The site on this HicA family addiction module toxin, from Candidatus Taylorbacteria, posed a problem of mixed chemistry. Its helices presented aromatic and aliphatic side chains among charged and polar ones, with a stretch of strand alongside. A nanobody had to cover the greasy parts without stranding the polar groups. All structures and binding outcomes here were computed rather than measured, and reflect a model's assessment of the interface.

The target sequence was: MRIKLTNFTPDDVLAMFMRLGGFKISQGSKHIKVTHTTSGKATTIPRHSRVDPYILRSIINHFIVKELGYKIDDVYSSLKKQTKSLTR

The starting nanobody was: EVQLVESGGGLVQPGGSLRLSCAASGRTGSTFAKGWYRQAPGKGRELVAGIEVDTGKTGYADSVKGRFTISRDNAKNTLYLQMNSLRPEDTAVYYCAFFISYYDGGTPIPESYWGQGTLVTVSS

Backbone model:
Amino acid sequence: MRIKLTNFTPDDVLAMFMRLGGFKISQGSKHIKVTHTTSGKATTIPRHSRVDPYILRSIINHFIVKELGYKIDDVYSSLKKQTKSLTR
Amino acid sequence: EVQLVESGGGLVQPGGSLRLSCAASGRTGSTFAKGWYRQAPGKGRELVAGIEVDTGKTGYADSVKGRFTISRDNAKNTLYLQMNSLRPEDTAVYYCAFFISYYDGGTPIPESYWGQGTLVTVSS
Repeated sequence: MRIKLTNFTPDDVLAMFMRLGGFKISQGSKHIKVTHTTSGKATTIPRHSRVDPYILRSIINHFIVKELGYKIDDVYSSLKKQTKSLTR
Repeated sequence: EVQLVESGGGLVQPGGSLRLSCAASGRTGSTFAKGWYRQAPGKGRELVAGIEVDTGKTGYADSVKGRFTISRDNAKNTLYLQMNSLRPEDTAVYYCAFFISYYDGGTPIPESYWGQGTLVTVSS
């Protein structure tokens, strides 16, 4: 199943990482750093109101699936819009 | 390090055509996607058309399908947007964007680079 990657917020993407498990999140003034705890590999998420679809696709396909070996179906099951996104 | 310069904007009548160009310079070798975005006054920036570098797969916003065509010239490191059958609602500042992955210890970190924009006004 192919999910549209539009209109996700940074909070939606962070929640996806938390649902997948095995990640820790750390601060940054303009970016949020997400670290995979067992490998130490990390990526960043911008603190804008929306995460760009191409940025999100890269995080999913290259970082989560290709580099870390998660299954794509588990990622899409974990990627959901937060209640707060309804107030846009 | 990466600079994008849009050109080709202007004033055009409804039904007219414009061709936008985006010239890129700097370290663009790890670009994985390119796109055109637009922002009307008081509105958010929206994706208009994009292209995936490795596959050549293109995507368009529903509002521009069949009227706009994204293309590229890799030799000139330039991205194009052909805009046909223009409508007043297409009036906006148009931005090009390059999405570039940098690798830090084998970890892909995607970044976006943006031009300063070119104004397109569609008015009778």

Residues are numbered sequentially along each chain, not by an antibody scheme. In the starting model, the binder's Phe32, Ala33, Leu47 and Phe99 surrounded the target's Tyr54. Binder Tyr37 hydrogen-bonded to target Asp52, and binder Glu52 formed a salt bridge with target Arg57. Each trial altered the incumbent, the best design up to that point.

The first trial combined I109A and P110L in the binder's CDR3. Ile109 had grazed the target's Ala42, Thr43 and Thr44, while Pro110 had rested against its Ile55 and Ser58. The variant ranked worse, and the model could not place it with confidence. Losing proline's rigidity may have loosened the loop, though either change could have been responsible.

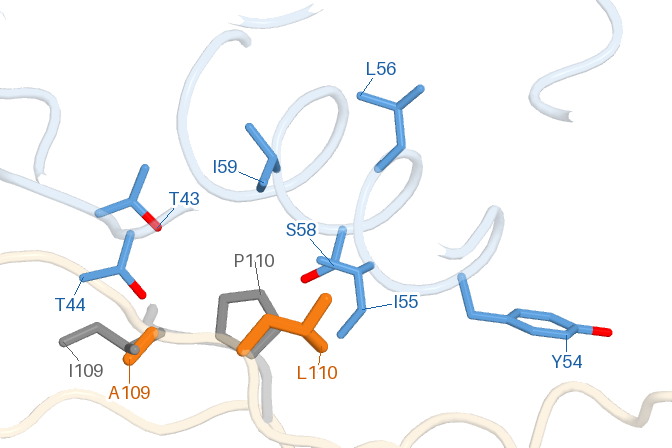
I109A and P110L overlaid on the earlier pose near target Thr44, Ile55 and Ser58, with old side chains gray, new ones orange and target residues blue. Here and below, any dashes link polar atoms that lie close in one sampled model; only those that persist from model to model count as bonds in the text.

Next came S101D, at a CDR3 serine that only brushed the target's Ser58. Predicted affinity rose, and this variant became the incumbent. Asp101 hydrogen-bonded to the target's Ser58 and His62 and lay against the histidine. The longer carboxylate side chain probably reached polar partners that serine could not engage.

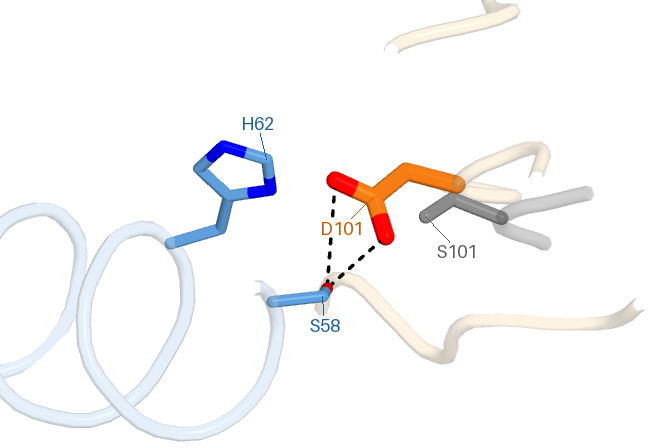
S101D with target Ser58 and His62.

D101N then swapped that carboxylate, bonded to target Ser58 and His62, for an amide. The predicted effect was negative. Asn101 kept the hydrogen bonds, and binder Tyr37 drew against target Asp52, but neither Asn101 nor binder Phe32 now nestled against His62. Since the side chains are similar in shape, aspartate's charge may have mattered.

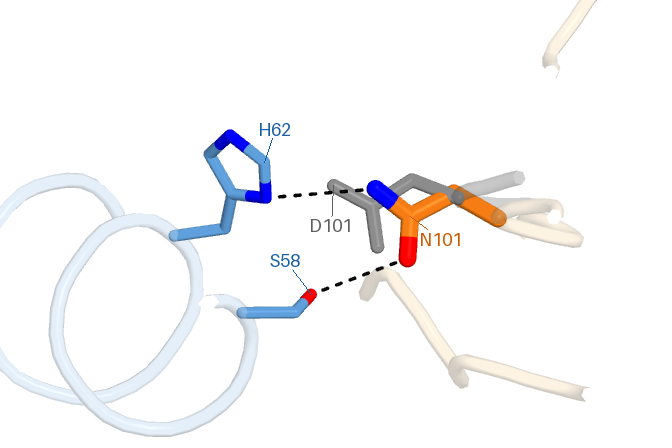
D101N with target Ser58 and His62.

F99W enlarged a CDR3 ring that sat against the target's Asp52, Tyr54 and Ile55. Predicted affinity fell sharply, and no reliable binding arrangement emerged. The indole was plausibly too large for a space that phenylalanine already filled.

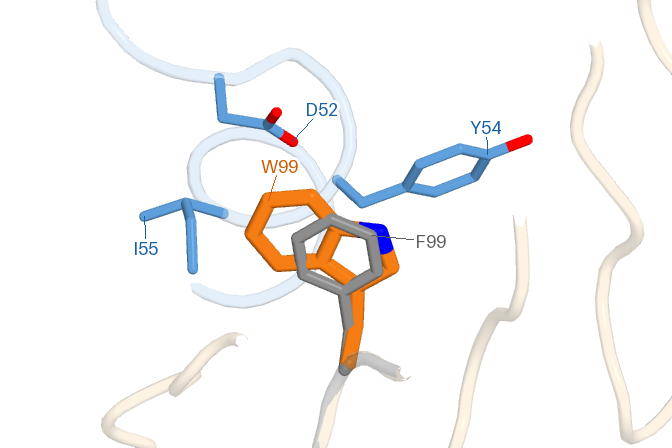
F99W overlaid on the earlier pose, with target Asp52, Tyr54 and Ile55.

D101G removed the side chain that hydrogen-bonded to target Ser58 and His62. This variant was predicted to bind much more weakly. Gly101 made no lasting contact, binder Phe32 lost target His62, and binder Pro110 lost target Ser58. The aspartate thus seemed to help seat its neighbors, and glycine's flexibility may have added to the cost.

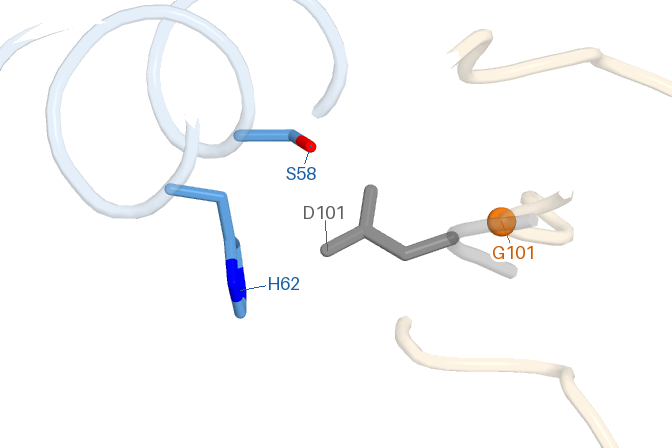
D101G with target Ser58 and His62.

The following trial paired F99L with Y103W. The binder's Phe99 had lain against target Asp52, Tyr54 and Ile55, whereas its Tyr103 had no consistent partner on the target. The pair ranked far worse, leaving the binding mode uncertain. Leucine may have filled the space less well than a flat ring, but the tryptophan's share was unknown.

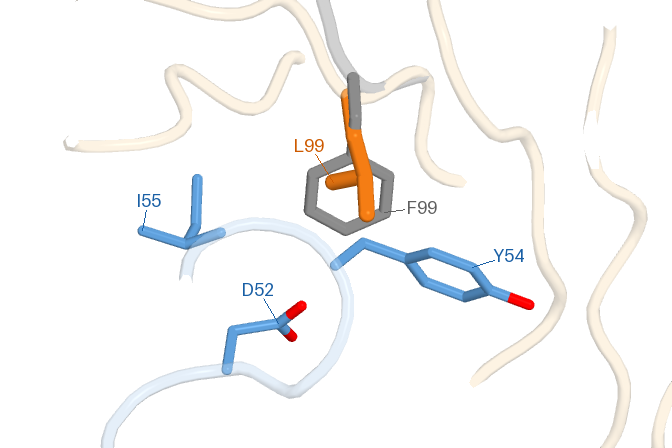
F99L overlaid on the earlier pose, with target Asp52, Tyr54 and Ile55.

In CDR1, A33P replaced an alanine tucked against the target's Tyr54. Predicted affinity decreased greatly, and the model found no convincing complex. Proline restricts the backbone and removes its amide hydrogen, which could have distorted the surface holding the tyrosine.

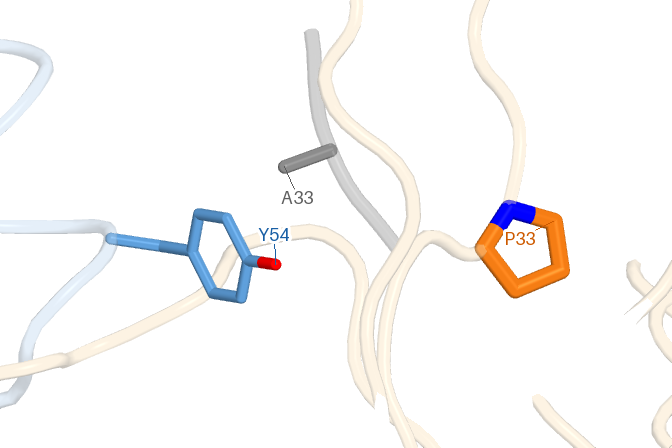
A33P overlaid on the earlier pose, with target Tyr54.

One position along, K34L altered a binder lysine that had only glancing contact with target Tyr54. The design ranked worse. Leucine touched the tyrosine just as lightly, so the contacts did not explain the result.

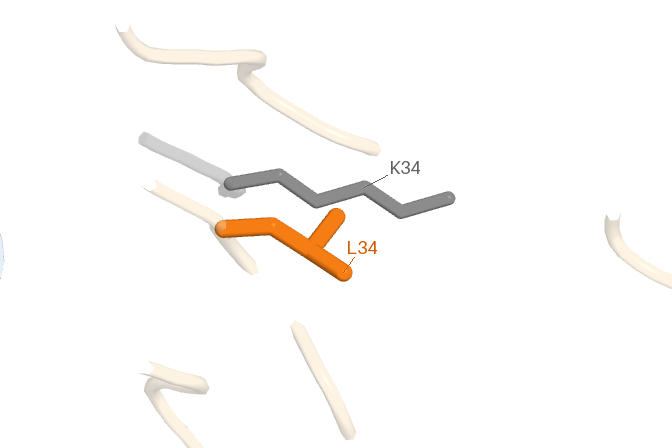
K34L, with no target residue close enough to be drawn.

F32Y and Y103G were tried together. The binder's Phe32 had spanned target Tyr54, Ser58 and His62, and its Tyr103 had no regular contact with the target. The predicted effect was strongly negative, with no dependable placement of the nanobody. The added hydroxyl might have crowded the helix, or glycine might have slackened CDR3.

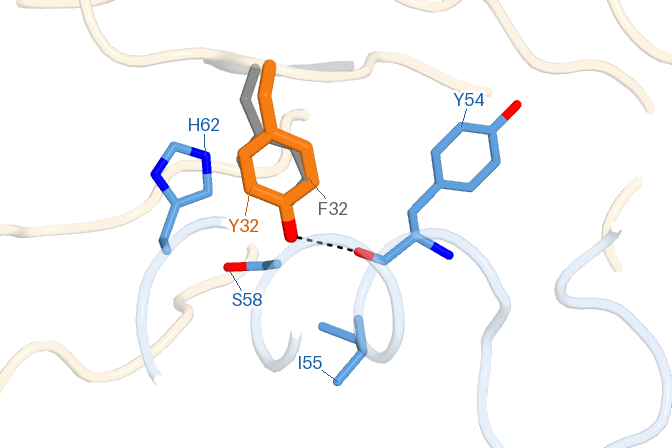
F32Y with target Tyr54, Ile55, Ser58 and His62.

In CDR2, G50N and G59A gave side chains to glycines. Gly50 had skimmed the target's Tyr54, and Gly59 its Met1 and Ile3. Predicted affinity dropped steeply, and the model could not settle on a complex. Crowding near the tyrosine was one possible cause, though neither change was tested alone.

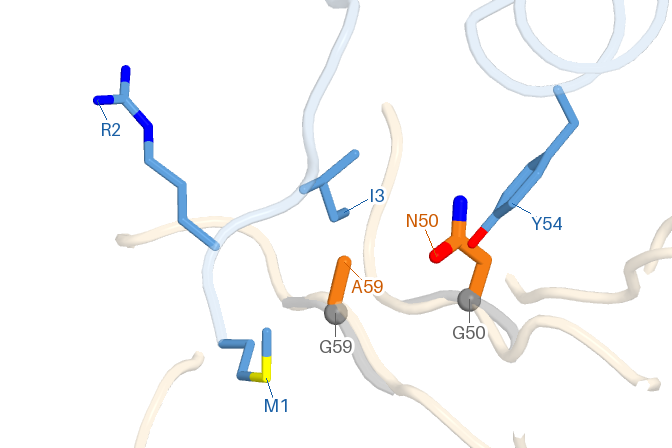
G50N and G59A overlaid on the earlier pose, with target Met1, Arg2, Ile3 and Tyr54.

Another trial joined F32G with E52T. The binder's Phe32 had covered target Tyr54, Ser58 and His62, and its Glu52 had paired with target Arg57. The variant ranked far worse and had no trustworthy docked structure. Removing either the aromatic surface or the charge could have accounted for this.

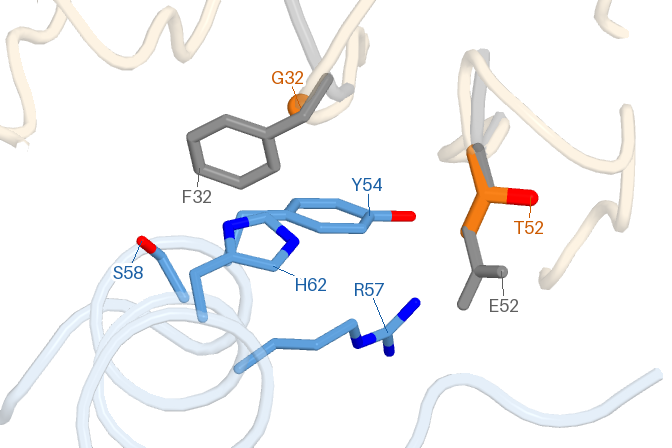
F32G and E52T overlaid on the earlier pose, with target Tyr54, Arg57, Ser58 and His62.

E52N by itself changed the binder glutamate that formed the salt bridge to target Arg57. The nanobody was predicted to bind far more weakly, and its position was again uncertain. Asparagine, like threonine, is shorter and neutral, which suggested that the arginine needed a negative charge within reach.

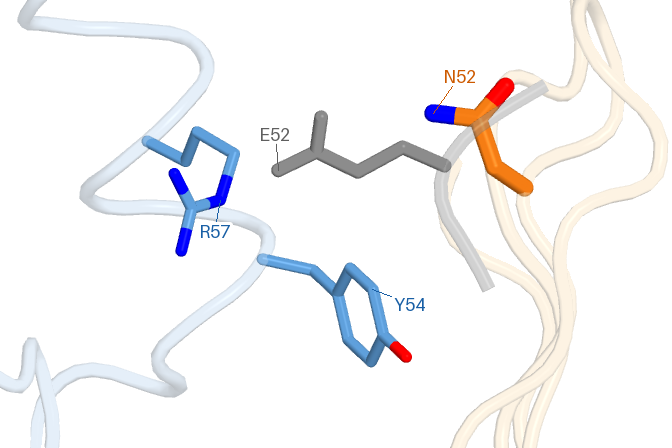
E52N with target Tyr54 and Arg57.

G59M put a long, flexible side chain where the binder's glycine had lightly touched target Met1 and Ile3. Predicted affinity fell. Yet Met59 leaned on target Tyr54, the backbone of binder Ile51 hydrogen-bonded to that tyrosine, and binder Tyr37 pressed against target Asp52. These added contacts offered no explanation for the decline.

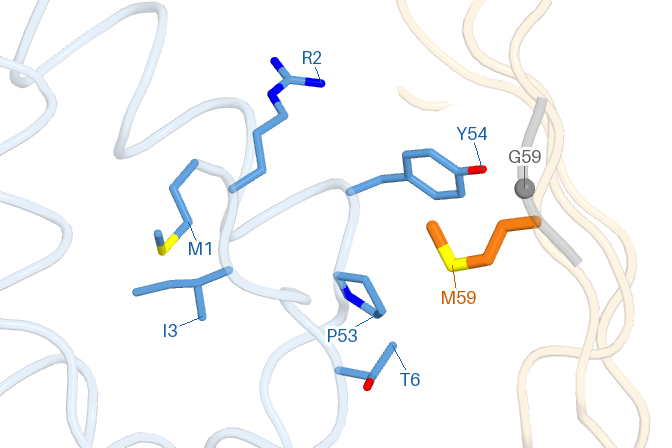
G59M with target Met1, Arg2, Ile3, Thr6, Pro53 and Tyr54.

G59I tried a branched side chain at the same binder glycine, beside target Met1 and Ile3. It ranked worse too. Ile59 scarcely reached target Tyr54, and binder Leu47 lost its contact with that ring. Taken with methionine, this hinted that the position was best left without a side chain.

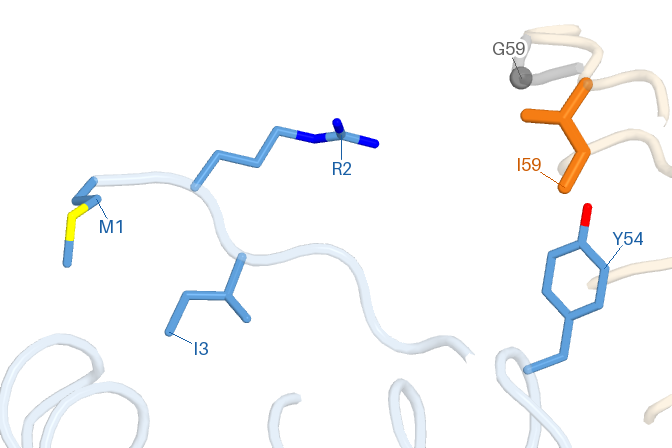
G59I with target Met1, Arg2, Ile3 and Tyr54.

G50A was then combined with P110L. The binder's Gly50 had been at the edge of target Tyr54, and its Pro110 against target Ile55 and Ser58. Predicted affinity decreased markedly, and no credible complex was found. Both positions had featured in earlier unfavorable pairs, so the loss could not be assigned to either.

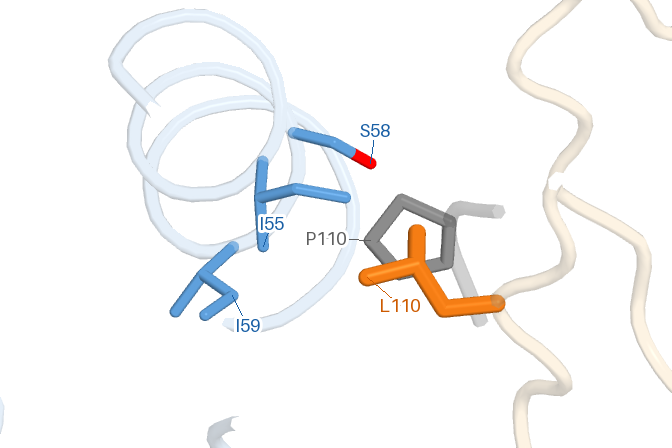
P110L with target Ile55, Ser58 and Ile59.

G50L and I51R changed adjacent CDR2 residues, each in faint contact with target Tyr54. The predicted effect was large and negative, and the binding geometry was unresolved. Leucine may have crowded the tyrosine, or arginine may have disturbed a position that usually faces the nanobody's core.

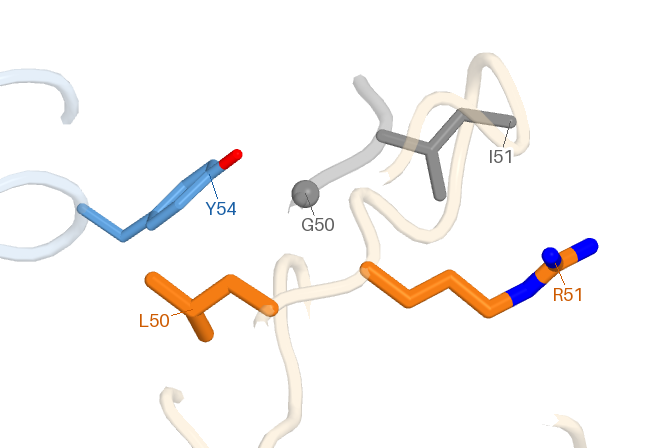
G50L and I51R with target Tyr54.

P110E was made alone, at the binder proline resting on target Ile55 and Ser58. It ranked far worse, without a reliable bound structure. Glutamate would have brought charge to a hydrophobic contact while releasing the backbone. Given the leucine variants, the proline's shape was the likelier common factor.

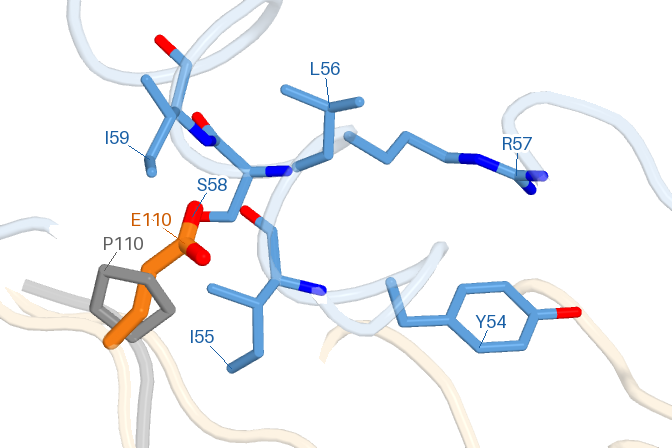
P110E overlaid on the earlier pose, with target Tyr54, Ile55, Arg57, Ser58 and Ile59.

G56D and P108M came next. Gly56 in CDR2 had no persistent target contact, while Pro108 in CDR3 lay against the target's His62, Phe63 and Glu67. Predicted affinity increased greatly, and the variant became the incumbent with both changes.

The pose shifted. Met108 still contacted target His62 and Phe63, but it also made backbone-to-backbone hydrogen bonds with target Ala42 and Thr44, and a backbone hydrogen bond to Thr43. Binder Gly106 paired with the backbone of target Ala42, and binder Thr107 left target Phe63 for Ala42 and Thr43. Binder Pro110 lost target Ser58.

Proline has no amide hydrogen to donate, so replacing it plausibly let CDR3 pair with the target's strand while methionine preserved the hydrophobic contact. Asp56 found no regular partner, but its contribution could not be excluded because neither change was isolated.

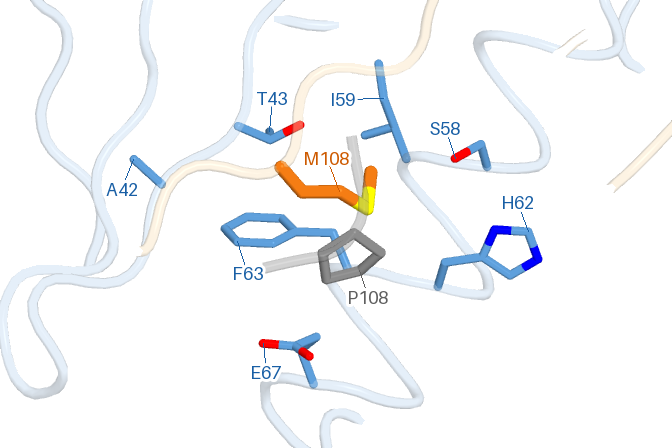
P108M with target Ala42, Thr43, His62, Phe63 and Glu67.

G50T and I109N were applied to this incumbent, whose Gly50 grazed target Tyr54 and whose Ile109 grazed target Thr44. The variant was predicted to bind much more weakly. Thr50 hydrogen-bonded to Tyr54 and lay against it, Asn109 hydrogen-bonded to Thr44, and binder Met108 gained contact with target Thr43. However, binder Leu47 lost Tyr54. The new polar bonds may not have repaid the cost of shedding water and disturbing the tyrosine's surroundings, though the changes could not be separated.

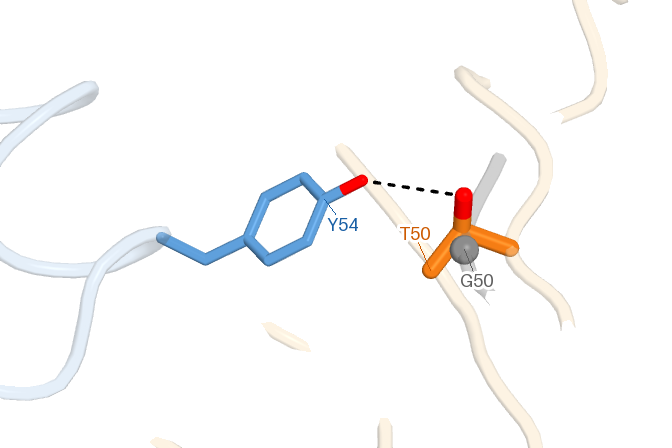
G50T with target Tyr54.

The best design overall carried G56D, S101D and P108M. It ranked far better than the start, and its interface was predicted with confidence.

Its sequence was: EVQLVESGGGLVQPGGSLRLSCAASGRTGSTFAKGWYRQAPGKGRELVAGIEVDTDKTGYADSVKGRFTISRDNAKNTLYLQMNSLRPEDTAVYYCAFFIDYYDGGTMIPESYWGQGTLVTVSS

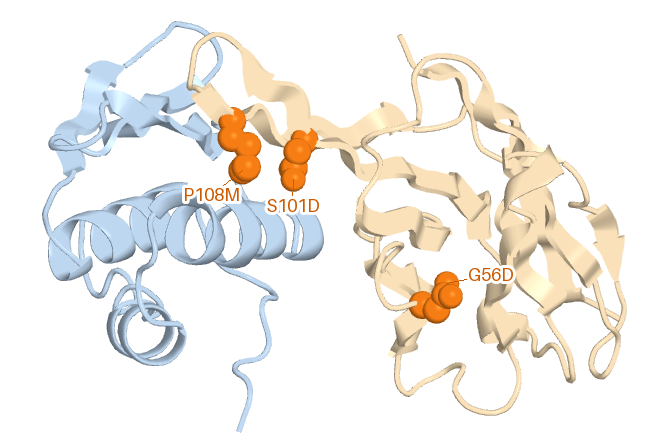
The final complex, with the target pale blue, the binder pale orange and side chains that differ from the start as orange spheres.

For this target, the predictions favor a snug hydrophobic setting for its Tyr54, built from binder Phe32, Ala33, Leu47 and Phe99, with Pro110 against target Ile55. Around that center they favor matched polar groups: binder Glu52 for target Arg57, binder Asp101 for target Ser58 and His62, and binder Tyr37 for target Asp52. They also favor a CDR3 backbone able to pair with the target's strand from Ala42 to Thr44, with a hydrophobic side chain such as Met108 against target His62 and Phe63.

In the binder, the predictions argue against neutralizing Glu52 or Asp101, enlarging Phe99, putting proline at position 33, leucine at 34 or bulk at 59, and replacing Pro110. Every variant with a side chain at position 50 also ranked far worse, although always alongside another change. Extra contacts near the target's Tyr54 did not by themselves bring tighter predicted binding.